The target was a DUF29 domain-containing protein from Cyanophyceae, possibly just one domain of it: MGNEKKFRVASFLQQIIRHALLLQFWTREREYNQSHWESELVNFQDQLNTYLTASLRKYLEQEFDNIYQKAIRYVRKKTKNQVTFPNTCPYSLEELLDPNWLPPYE

The starting binder was an antibody Fv: VH: EVQLVQSGAEVKKPGSSVKVSCKASGYIFRNSYISWVRQAPGQGLEWMGEINLIQDKAYYAQKFQGRVTITADESTSTAYMELSSLRSEDTAVYYCARYSIFRPSPPYWGQGTLVTVSS VL: NFMLTQPHSVSESPGKTVTISCTRSSGSINSALVQWYQQRPGSAPTTVIYRNNERPSGVPDRFSGSIDSSSNSASLTISGLKTEDEADYYCQSSDYDLYTEVFGGGTKLTVL

Modelled complex:
Amino acid sequence: MGNEKKFRVASFLQQIIRHALLLQFWTREREYNQSHWESELVNFQDQLNTYLTASLRKYLEQEFDNIYQKAIRYVRKKTKNQVTFPNTCPYSLEELLDPNWLPPYE
Amino acid sequence: EVQLVQSGAEVKKPGSSVKVSCKASGYIFRNSYISWVRQAPGQGLEWMGEINLIQDKAYYAQKFQGRVTITADESTSTAYMELSSLRSEDTAVYYCARYSIFRPSPPYWGQGTLVTVSS
Amino acid sequence: NFMLTQPHSVSESPGKTVTISCTRSSGSINSALVQWYQQRPGSAPTTVIYRNNERPSGVPDRFSGSIDSSSNSASLTISGLKTEDEADYYCQSSDYDLYTEVFGGGTKLTVL
């Protein structure tokens, strides 16, 4: 019962991190995808915040580094390792959960 | 400053209901969870439930399911806990506590509200 | 569901060290983060430890938290005991599957 929801919030957080990393670091493709990636980021933030409880928020805190490692594995493969991404998450959970937040762009 | 100010003490008869308020200030009310925890005299802390203010959706401990209703009024930045079908065992101090949606920080607690249920 | 079991009371002299245990009845103590609350008589609880071993701002460094997987427990350790540390202490964890919070039964610390 509850296992399904915690895996769902973890998946939404992973998607938020993926899109934030692509927006911030894959600058050439951002030129063509920015609007799409920004709307996906907001969509996953809205979905995540719909499911959160105080307990699941703590679950995300506990799992944060693991979720980031999954996200970074994905974006490294997607960019064919041609983009350098930080080894530790450059964003706080507070930032990632805020639908008004965007990663810094260059 | 985050502040949670609760309504005053109440004396209730068995079978009635009580509604405790928790007025919040010092933060964006919608960006939080408000939890309710009670403490019977000489006893420990007992979690009752919470409300997710973004969803306006409440979650309850199984023990209180069907008797407790947790709501909020965004226009007054006030959360409410209503406990029905009161019994003498419901005599307790009732606390509200605020958890930030955005920060992995400890909750902030209200001052508590004594509810006494006596015949 | 699980329960968190604490000793009912502990006592120790000023300047000494006390450890308060919090044993989880089913499932692993590592399944969820553990918080510790201090409650002085007549007051609301305040957090002394969160996320197993982190201290909020303003909490003295003589308070520490730890996890022992072999005994399936968490511990609050208070060194250099002061008379102001006399309070009730509660551990707390979460049930991520039920979306609920679980408190331990509480421990009364007496500083003699």
């Amino acid at each position: 019962m509850g296992n399904e929801k915690k895996f769902r919030v973890a998946s939404f957080l992973q998607q938020i991190i993926r899109h934030a990393l692509l927006l911030q670091f894959w600058t050439r493709e951002r030129e063509y995808n920015q609007s799409h990636w920004e709307s996906e980021l907001v969509n996953f933030q809205d979905q995540l915040n719909t499911y959160l409880t105080a307990s699941l928020r703590k679950y995300l805190e506990q799992e944060f580094d693991n979720i980031y490692q999954k996200a970074i594995r994905y974006v490294r493969k997607k960019t064919k390792n041609q983009v350098t991404f930080p080894n530790t998450c450059p964003y706080s959970l507070e930032e990632l959960l805020d639908p008004n937040w965007l990663p810094p762009y260059e | 400053e985050v502040q949670l100010v609760q309504s005053g003490a109440e004396v209730k008869k068995p079978g009635s209901s009580v509604k405790v308020s928790c007025k919040a200030s010092g933060y964006i009310f919608r960006n939080s969870y408000i939890s309710w925890v009670r403490q019977a005299p000489g006893q420990g802390l007992e979690w009752m439930g919470e409300i997710n203010l973004i969803q306006d959706k409440a979650y309850y401990a199984q023990k209180f399911q069907g008797r407790v209703t947790i709501t909020a009024d965004e226009s007054t930045s006030t959360a409410y806990m209503e406990l029905s079908s009161l019994r003498s065992e419901d005599t307790a101090v009732y606390y509200c506590a605020r958890y930030s949606i955005f920060r992995p920080s400890p909750p902030y607690w209200g001052q508590g509200t004594l509810v006494t249920v006596s015949s | 569901n699980f329960m968190l079991t604490q000793p009912h009371s502990v006592s120790e002299s000023p300047g000494k060290t006390v450890t308060i245990s919090c044993t989880r009845s089913s499932g692993s103590i590592n399944s969820a983060l553990v918080q510790w609350y201090q409650q002085r008589p007549g007051s609301a609880p305040t957090t002394v430890i969160y996320r197993n071993n982190e201290r909020p701002s303003g909490v003295p460094d003589r308070f520490s938290g730890s996890i022992d997987s072999s005994s399936n427990s968490a511990s609050l350790t208070i060194s250099g005991l002061k008379t102001e540390d006399e309070a009730d202490y509660y551990c707390q964890s979460s049930d991520y599957d039920l979306y609920t919070e679980v408190f331990g039964g509480g421990t009364k610390l007496t500083v003699l």

The site centered on target residues Asn49 to Gln62, where two helical stretches were joined by a short loop at Leu52 and Thr53. It was flanked by the target's Gly2 to Lys6 and by a patch formed by Glu94, Leu97, Asp98 and Pro99. Numbering runs sequentially along each chain and follows no antibody scheme.

All structures and effects on binding were computed, with each verdict resting on a prediction of the interface and none on a measurement. Each design was built from the best so far, the incumbent, and compared with it.

## Design 1: heavy-chain 103

The heavy-chain change p.Arg103Ser removed a CDR-H3 arginine that lay against target Glu94 and formed a salt bridge with it. The predicted effect was positive, and this design became the incumbent.

Serine only grazed target Arg57 and Glu94, but heavy-chain Pro104 now met Glu94, and light-chain Gln35 met target Lys58. Removing a long side chain may have let the surfaces settle together, outweighing the lost charge pair.

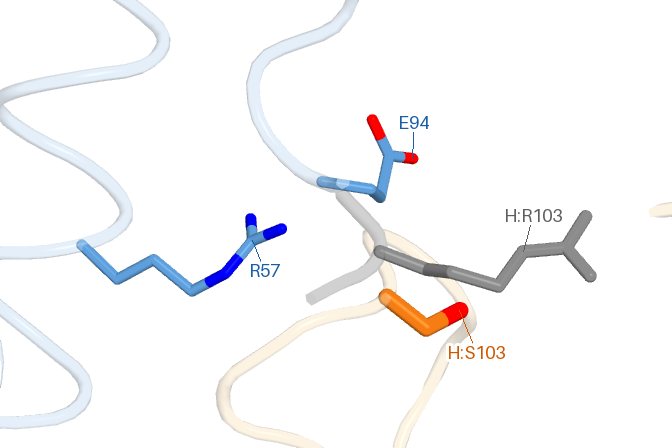
Heavy-chain p.Arg103Ser near target Arg57 and Glu94, with the old side chain gray, the new one orange and target residues blue. Each close-up shows one of several predicted models, with close polar atoms joined by dashes; the text follows the consensus of the predictions, so the two can differ.

## Design 2: light-chain 96 and 99

Two light-chain changes, p.Tyr96Gln and p.Tyr99Gln, were combined in CDR-L3. Tyr96 had covered target Ser55, Lys58 and Tyr59 and hydrogen-bonded to Gln62, while Tyr99 had rested on target Lys5 and Leu56. The predicted effect was strongly negative.

The binder could no longer be placed reliably. Glutamine probably could not replace the broad packing surface of a ring, though the loss could not be assigned to either position.

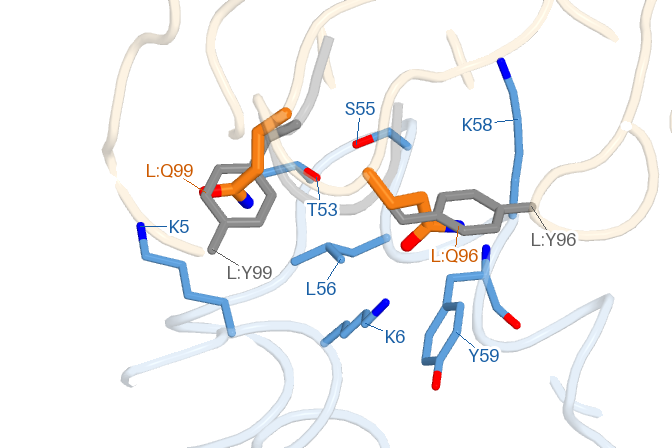
Light-chain p.Tyr96Gln and p.Tyr99Gln overlaid on the earlier pose, with target Lys5, Ser55, Leu56, Lys58 and Tyr59.

## Design 3: heavy-chain 100, light-chain 30

Heavy-chain p.Ser100Pro altered a CDR-H3 residue that brushed target Arg57, and light-chain p.Asn30Gly altered a CDR-L1 residue whose backbone hydrogen-bonded to target Gln62. Together they had a positive predicted effect, and both were kept.

Both contacts persisted, leaving the gain unexplained. Proline restricts a backbone and glycine frees it, so either might have favored a useful loop shape.

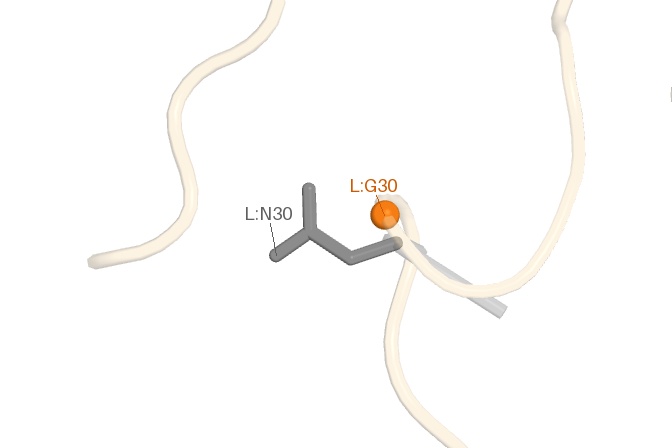
Light-chain p.Asn30Gly, with no target residue near enough to draw.

## Design 4: heavy-chain 55 and 103

This design paired heavy-chain p.Gln55Tyr with the reversion p.Ser103Arg. Gln55, in CDR-H2, had touched target Thr50 and hydrogen-bonded to its backbone, while Ser103 had skimmed target Arg57 and Glu94. The incumbent stayed, as the predicted effect was strongly negative.

Tyrosine kept the Thr50 contacts and reached target Asn49, which heavy-chain Phe102 no longer touched. Arginine lay against Glu94 without its earlier salt bridge. Design 1 suggested that arginine bore some of the cost, but tyrosine's share was unknown.

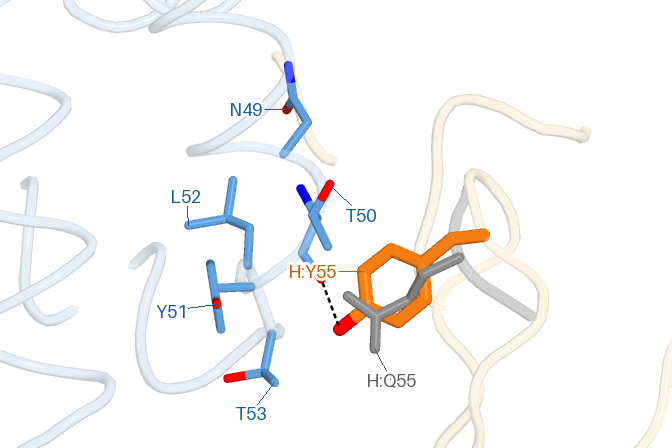
Heavy-chain p.Gln55Tyr beside target Asn49 through Thr53.

## Design 5: heavy-chain 55 and 103 again

Heavy-chain p.Gln55Asn shortened the amide that contacted target Thr50, and p.Ser103His replaced the serine near target Arg57 and Glu94. The predicted effect was negative.

Asparagine retained the hydrogen bond to Thr50 but lost the packing, and histidine made only the same faint contacts as serine. Either the lost packing or the added bulk could have been responsible.

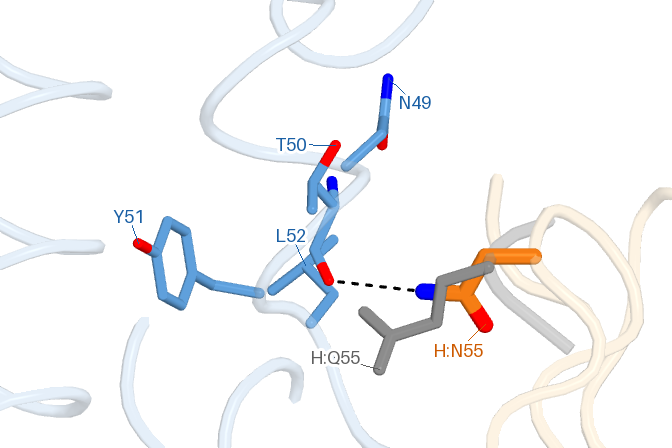
Heavy-chain p.Gln55Asn beside target Asn49 through Leu52.

## Design 6: heavy-chain 103

Heavy-chain p.Ser103Trp put the largest side chain where serine had lightly touched target Arg57 and Glu94. Its predicted effect was strongly negative.

Tryptophan only brushed target Thr88. Heavy-chain Glu50 lost its hydrogen bond to the backbone of target Ala54, and heavy-chain Phe102 left target Asp98. The ring seemed to have displaced the binder, consistent with a preference for a small residue here.

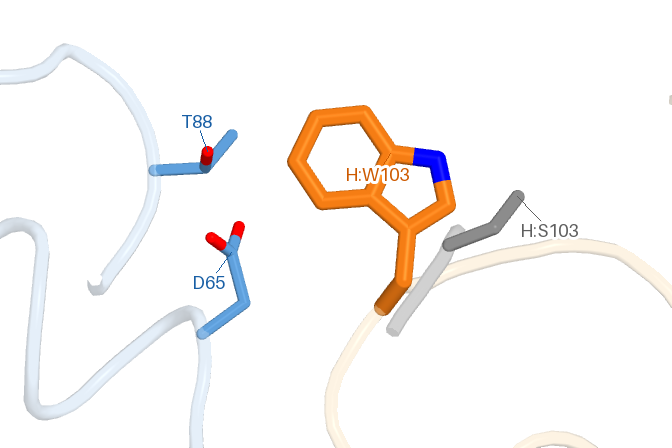
Heavy-chain p.Ser103Trp with target Asp65 and Thr88, the old binder overlaid on the new pose.

## Design 7: light-chain 32

In CDR-L1, light-chain p.Ala32Ser added a hydroxyl to a residue in marginal contact with target Gln62. The predicted effect was neutral, and alanine was retained. Serine's contact was just as marginal, suggesting that the hydroxyl found no useful partner.

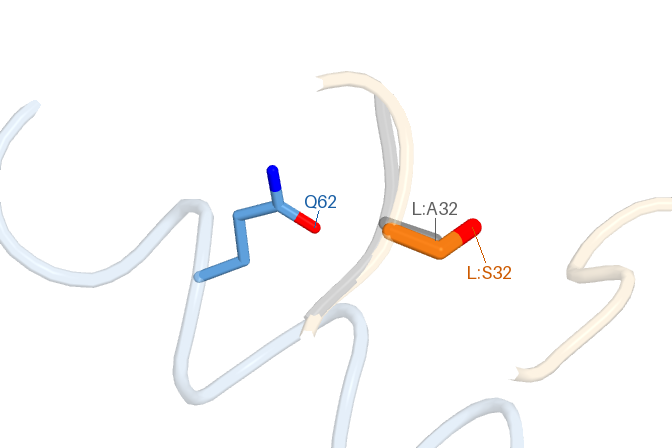
Light-chain p.Ala32Ser near target Gln62.

## Design 8: heavy-chain 50 and 59

The heavy-chain changes p.Glu50Thr and p.Tyr59His both fell in CDR-H2. Glu50 had sat against target Ala54 and hydrogen-bonded to its backbone, while heavy-chain Tyr59 had leaned on target Thr53 and hydrogen-bonded to Lys5. For this pair, the predicted effect was strongly negative.

No dependable binding arrangement emerged. Both replacements were shorter, and either may have fallen short of its partners.

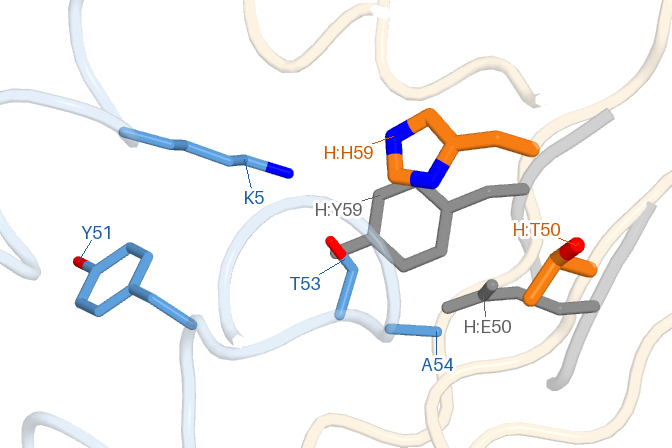
Heavy-chain p.Glu50Thr and p.Tyr59His overlaid on the earlier pose, with target Lys5, Tyr51, Thr53 and Ala54.

## Design 9: heavy-chain 50, light-chain 96

Heavy-chain p.Glu50Arg reversed the charge beside target Ala54, while light-chain p.Tyr96Asp replaced the ring contacting target Ser55, Lys58, Tyr59 and Gln62. A strongly negative predicted effect followed.

The binder's position was too uncertain to read contacts from. Arginine's side chain cannot accept a hydrogen bond as glutamate's does, and aspartate offers little packing surface, so both were plausible causes.

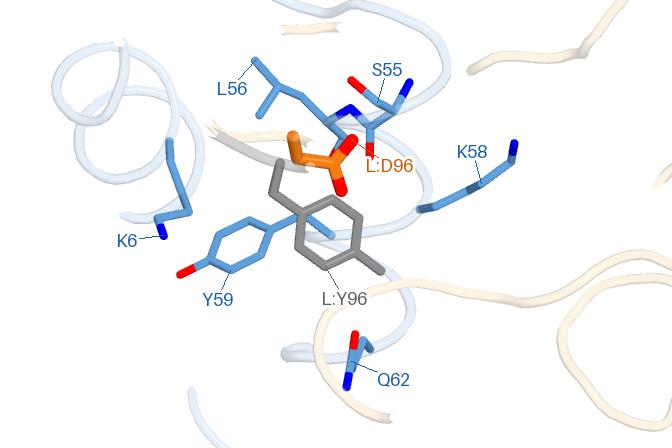
Light-chain p.Tyr96Asp overlaid on the earlier pose, with target Ser55, Lys58, Tyr59 and Gln62.

## Design 10: heavy-chain 50

Heavy-chain p.Glu50Phe exchanged the carboxylate bonded to the backbone of target Ala54 for a nonpolar ring. The predicted effect was strongly negative.

Again the complex could not be modelled with confidence, this time after a single change. The likely reason was that the target backbone needed a hydrogen-bond acceptor here, although crowding by the ring was also possible.

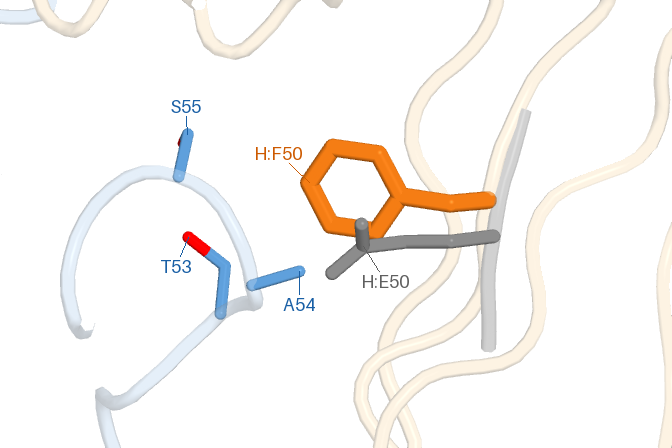
Heavy-chain p.Glu50Phe overlaid on the earlier pose, with target Thr53, Ala54 and Ser55.

## Design 11: light-chain 35

Light-chain p.Gln35Met replaced a CDR-L1 amide that rested against target Lys58. This had a negative predicted effect.

Methionine still touched Lys58, but light-chain Glu101 lost its hydrogen bond to the backbone of target Ser55, and heavy-chain Phe102 lost contact with target Asn49. The amide may have supported a polar network that methionine could not join.

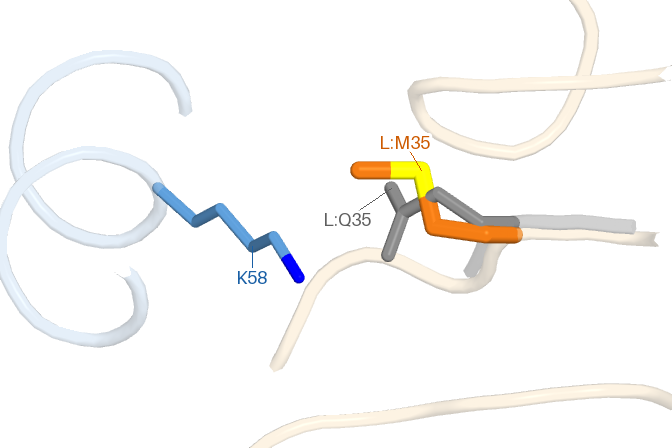
Light-chain p.Gln35Met beside target Lys58.

## Design 12: heavy-chain 55

Heavy-chain p.Gln55Ser trimmed the residue that lay against target Thr50 and hydrogen-bonded to its backbone. With a positive predicted effect, the design became the incumbent.

Serine kept the packing without the hydrogen bond. Elsewhere, heavy-chain Asn52 gained a hydrogen bond to the backbone of target Asn49, and heavy-chain Tyr33 and Tyr99 reached target Arg57 and Ala54, respectively. The smaller residue probably let its neighbors fit more closely.

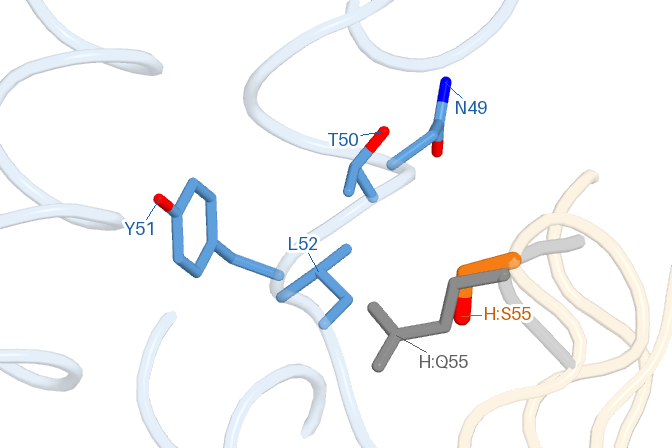
Heavy-chain p.Gln55Ser beside target Asn49 through Leu52.

## Design 13: heavy-chain 33

In CDR-H1, heavy-chain p.Tyr33Ser replaced a ring that spanned target Leu52, Thr53, Ala54 and Arg57. The predicted effect was strongly negative.

Serine made no consistent contact with the target. It was apparently too small to cover the loop, and a new backbone hydrogen bond from heavy-chain Ser103 to target Arg57 did not compensate.

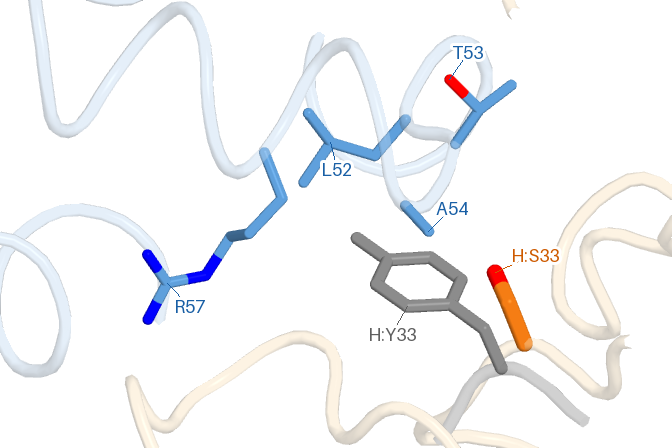
Heavy-chain p.Tyr33Ser with target Leu52, Thr53, Ala54 and Arg57.

## Design 14: light-chain 95 and 96

Light-chain p.Asp95Asn and p.Tyr96Trp altered neighbors in CDR-L3. Asp95 had grazed target Ser55, while Tyr96 had covered target Ser55, Lys58 and Tyr59 and hydrogen-bonded to Gln62. Their joint predicted effect was strongly negative.

Asparagine had no stable target contact. Tryptophan touched target Lys6, Ser55 and Tyr59 and hydrogen-bonded to the Ser55 backbone, but gave up Lys58 and Gln62. The salt bridge from light-chain Asp97 to Lys6 also disappeared. The larger ring may have rearranged the loop, though a role for p.Asp95Asn could not be excluded.

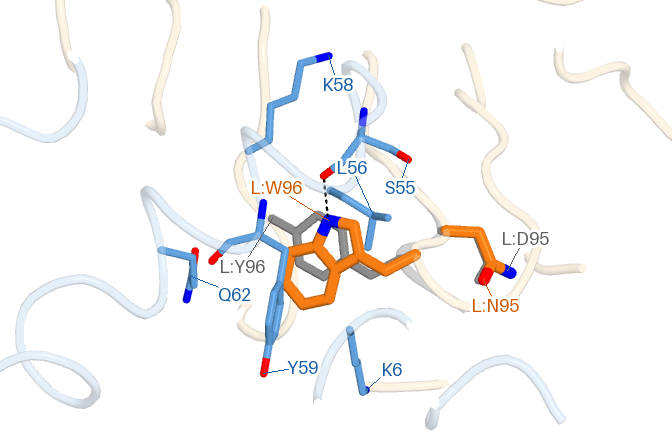
Light-chain p.Asp95Asn and p.Tyr96Trp with target Lys6, Ser55, Lys58, Tyr59 and Gln62.

## Design 15: heavy-chain 50, light-chain 101

Heavy-chain p.Glu50Asn and light-chain p.Glu101Gln turned two acids into amides. Glu50 had contacted target Thr53 and Ala54. Glu101, in CDR-L3, had formed a salt bridge with target Lys58 and a hydrogen bond to the backbone of target Ser55. The predicted effect was strongly negative.

No trustworthy pose was obtained. Glutamine cannot form a salt bridge and asparagine has less reach than glutamate, so either change might have loosened an anchor.

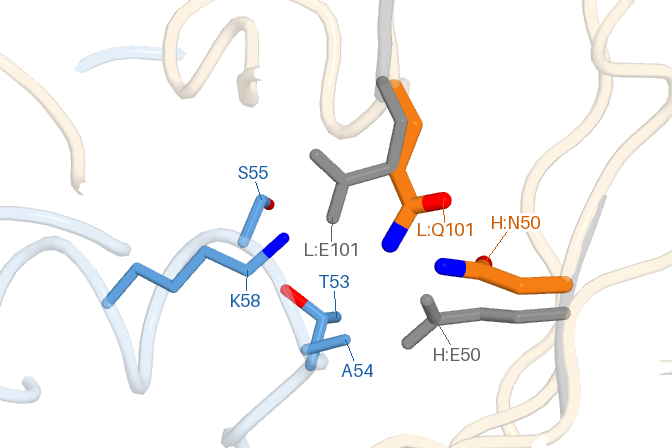
Heavy-chain p.Glu50Asn and light-chain p.Glu101Gln overlaid on the earlier pose, with target Thr53, Ala54, Ser55 and Lys58.

## Design 16: heavy-chain 102, light-chain 99

Heavy-chain p.Phe102Ile came with light-chain p.Tyr99Gln. The CDR-H3 phenylalanine had nestled against target Asn49, Leu97, Asp98 and Pro99. The tyrosine had touched target Lys5, Thr53 and Leu56 and hydrogen-bonded to the Gly2 backbone. The combination's predicted effect was negative.

Isoleucine packed only against Asp98, though its backbone bonded to target Arg57. Glutamine kept Lys5 and Leu56 and hydrogen-bonded to Thr53 in place of Gly2. Reduced aromatic surface at either position was a likely cost.

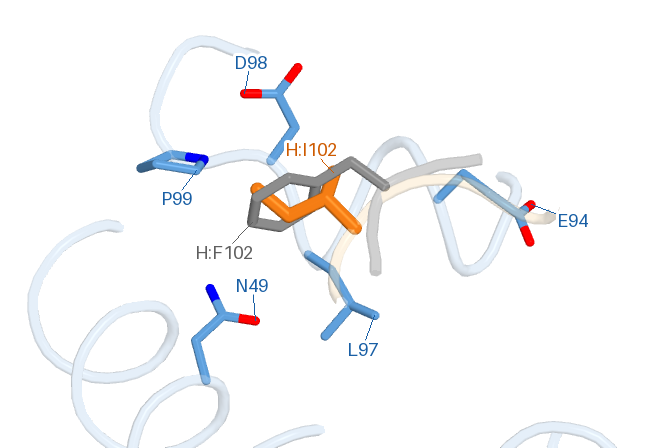
Heavy-chain p.Phe102Ile with target Asn49, Glu94, Leu97, Asp98 and Pro99.

## Design 17: light-chain 32 again

Light-chain p.Ala32Ser, at the fringe of target Gln62, was repeated on the incumbent that now carried heavy-chain Ser55. The predicted effect was negligible, and the change was not kept. Serine again only skimmed Gln62, apparently adding nothing.

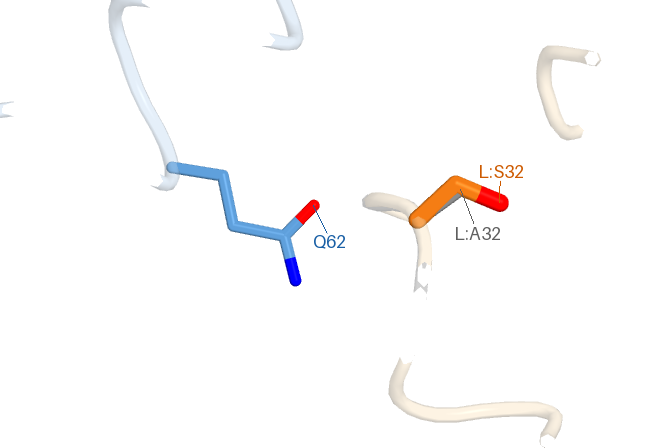
Light-chain p.Ala32Ser beside target Gln62.

## Design 18: heavy-chain 33

Heavy-chain p.Tyr33Ile put a branched aliphatic side chain in place of the ring over target Leu52, Thr53, Ala54 and Arg57. The predicted effect was positive, making this design the incumbent.

Isoleucine touched only Leu52 and Thr53, and heavy-chain Glu50 lost its packing against target Ala54, so the contacts alone did not explain the gain. Taken with the serine result, it suggested that compact hydrophobic bulk suited this loop.

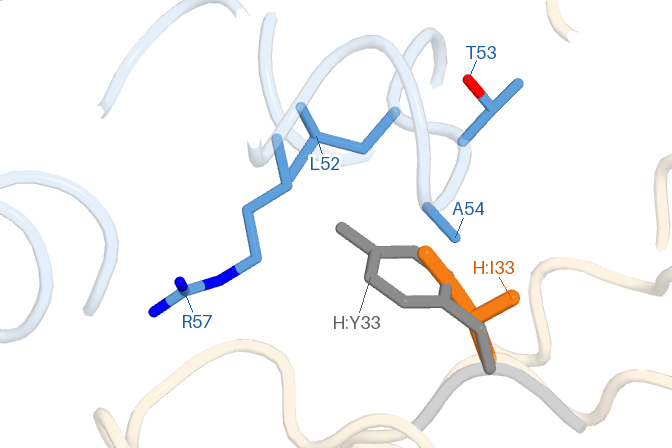
Heavy-chain p.Tyr33Ile with target Leu52, Thr53, Ala54 and Arg57.

## The resulting binder

Design 18 was the best overall, with a confidently modelled interface and a strongly positive predicted effect relative to the start. It carried heavy-chain p.Tyr33Ile, p.Gln55Ser, p.Ser100Pro and p.Arg103Ser, plus light-chain p.Asn30Gly.

Its sequence was: VH: EVQLVQSGAEVKKPGSSVKVSCKASGYIFRNSIISWVRQAPGQGLEWMGEINLISDKAYYAQKFQGRVTITADESTSTAYMELSSLRSEDTAVYYCARYPIFSPSPPYWGQGTLVTVSS VL: NFMLTQPHSVSESPGKTVTISCTRSSGSIGSALVQWYQQRPGSAPTTVIYRNNERPSGVPDRFSGSIDSSSNSASLTISGLKTEDEADYYCQSSDYDLYTEVFGGGTKLTVL

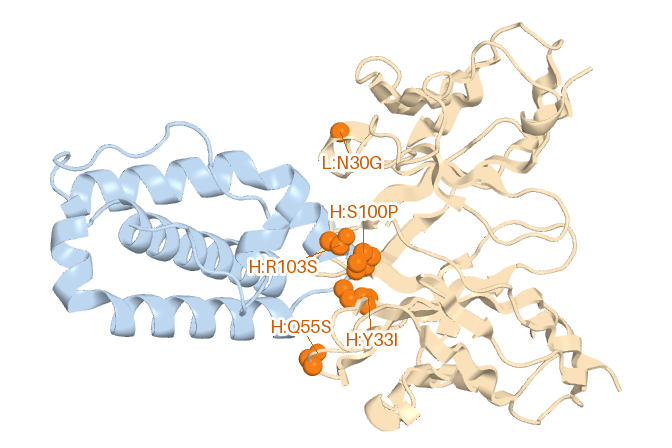
The whole final complex, with the target pale blue, the binder pale orange and side chains that differ from the start as orange spheres.

## What the predictions favored

Around target Leu52 to Ala54, the predictions favored a hydrophobic residue at heavy-chain 33, with isoleucine ahead of tyrosine, and glutamate at heavy-chain 50 to hydrogen-bond to the backbone. Serine was the best residue tried at heavy-chain 55 and 103, and glutamine was preferred to methionine at light-chain 35, beside target Lys58.

Evidence from paired changes, which was less direct, supported keeping light-chain Tyr96 against the helix from target Ser55 to Gln62, light-chain Tyr99 near target Lys5 and Leu56, light-chain Glu101 opposite target Lys58, and heavy-chain Phe102 on target Leu97 to Pro99. Heavy-chain Pro100 and light-chain Gly30 were favored as a pair.

The predictions argued against replacing heavy-chain Glu50, shrinking heavy-chain 33 to serine, adding bulk at heavy-chain 103 or exchanging the CDR-L3 tyrosines. Overall, they favored a binder that kept its polar anchors and hydrophobic cover, with small side chains where these let neighboring residues meet the target.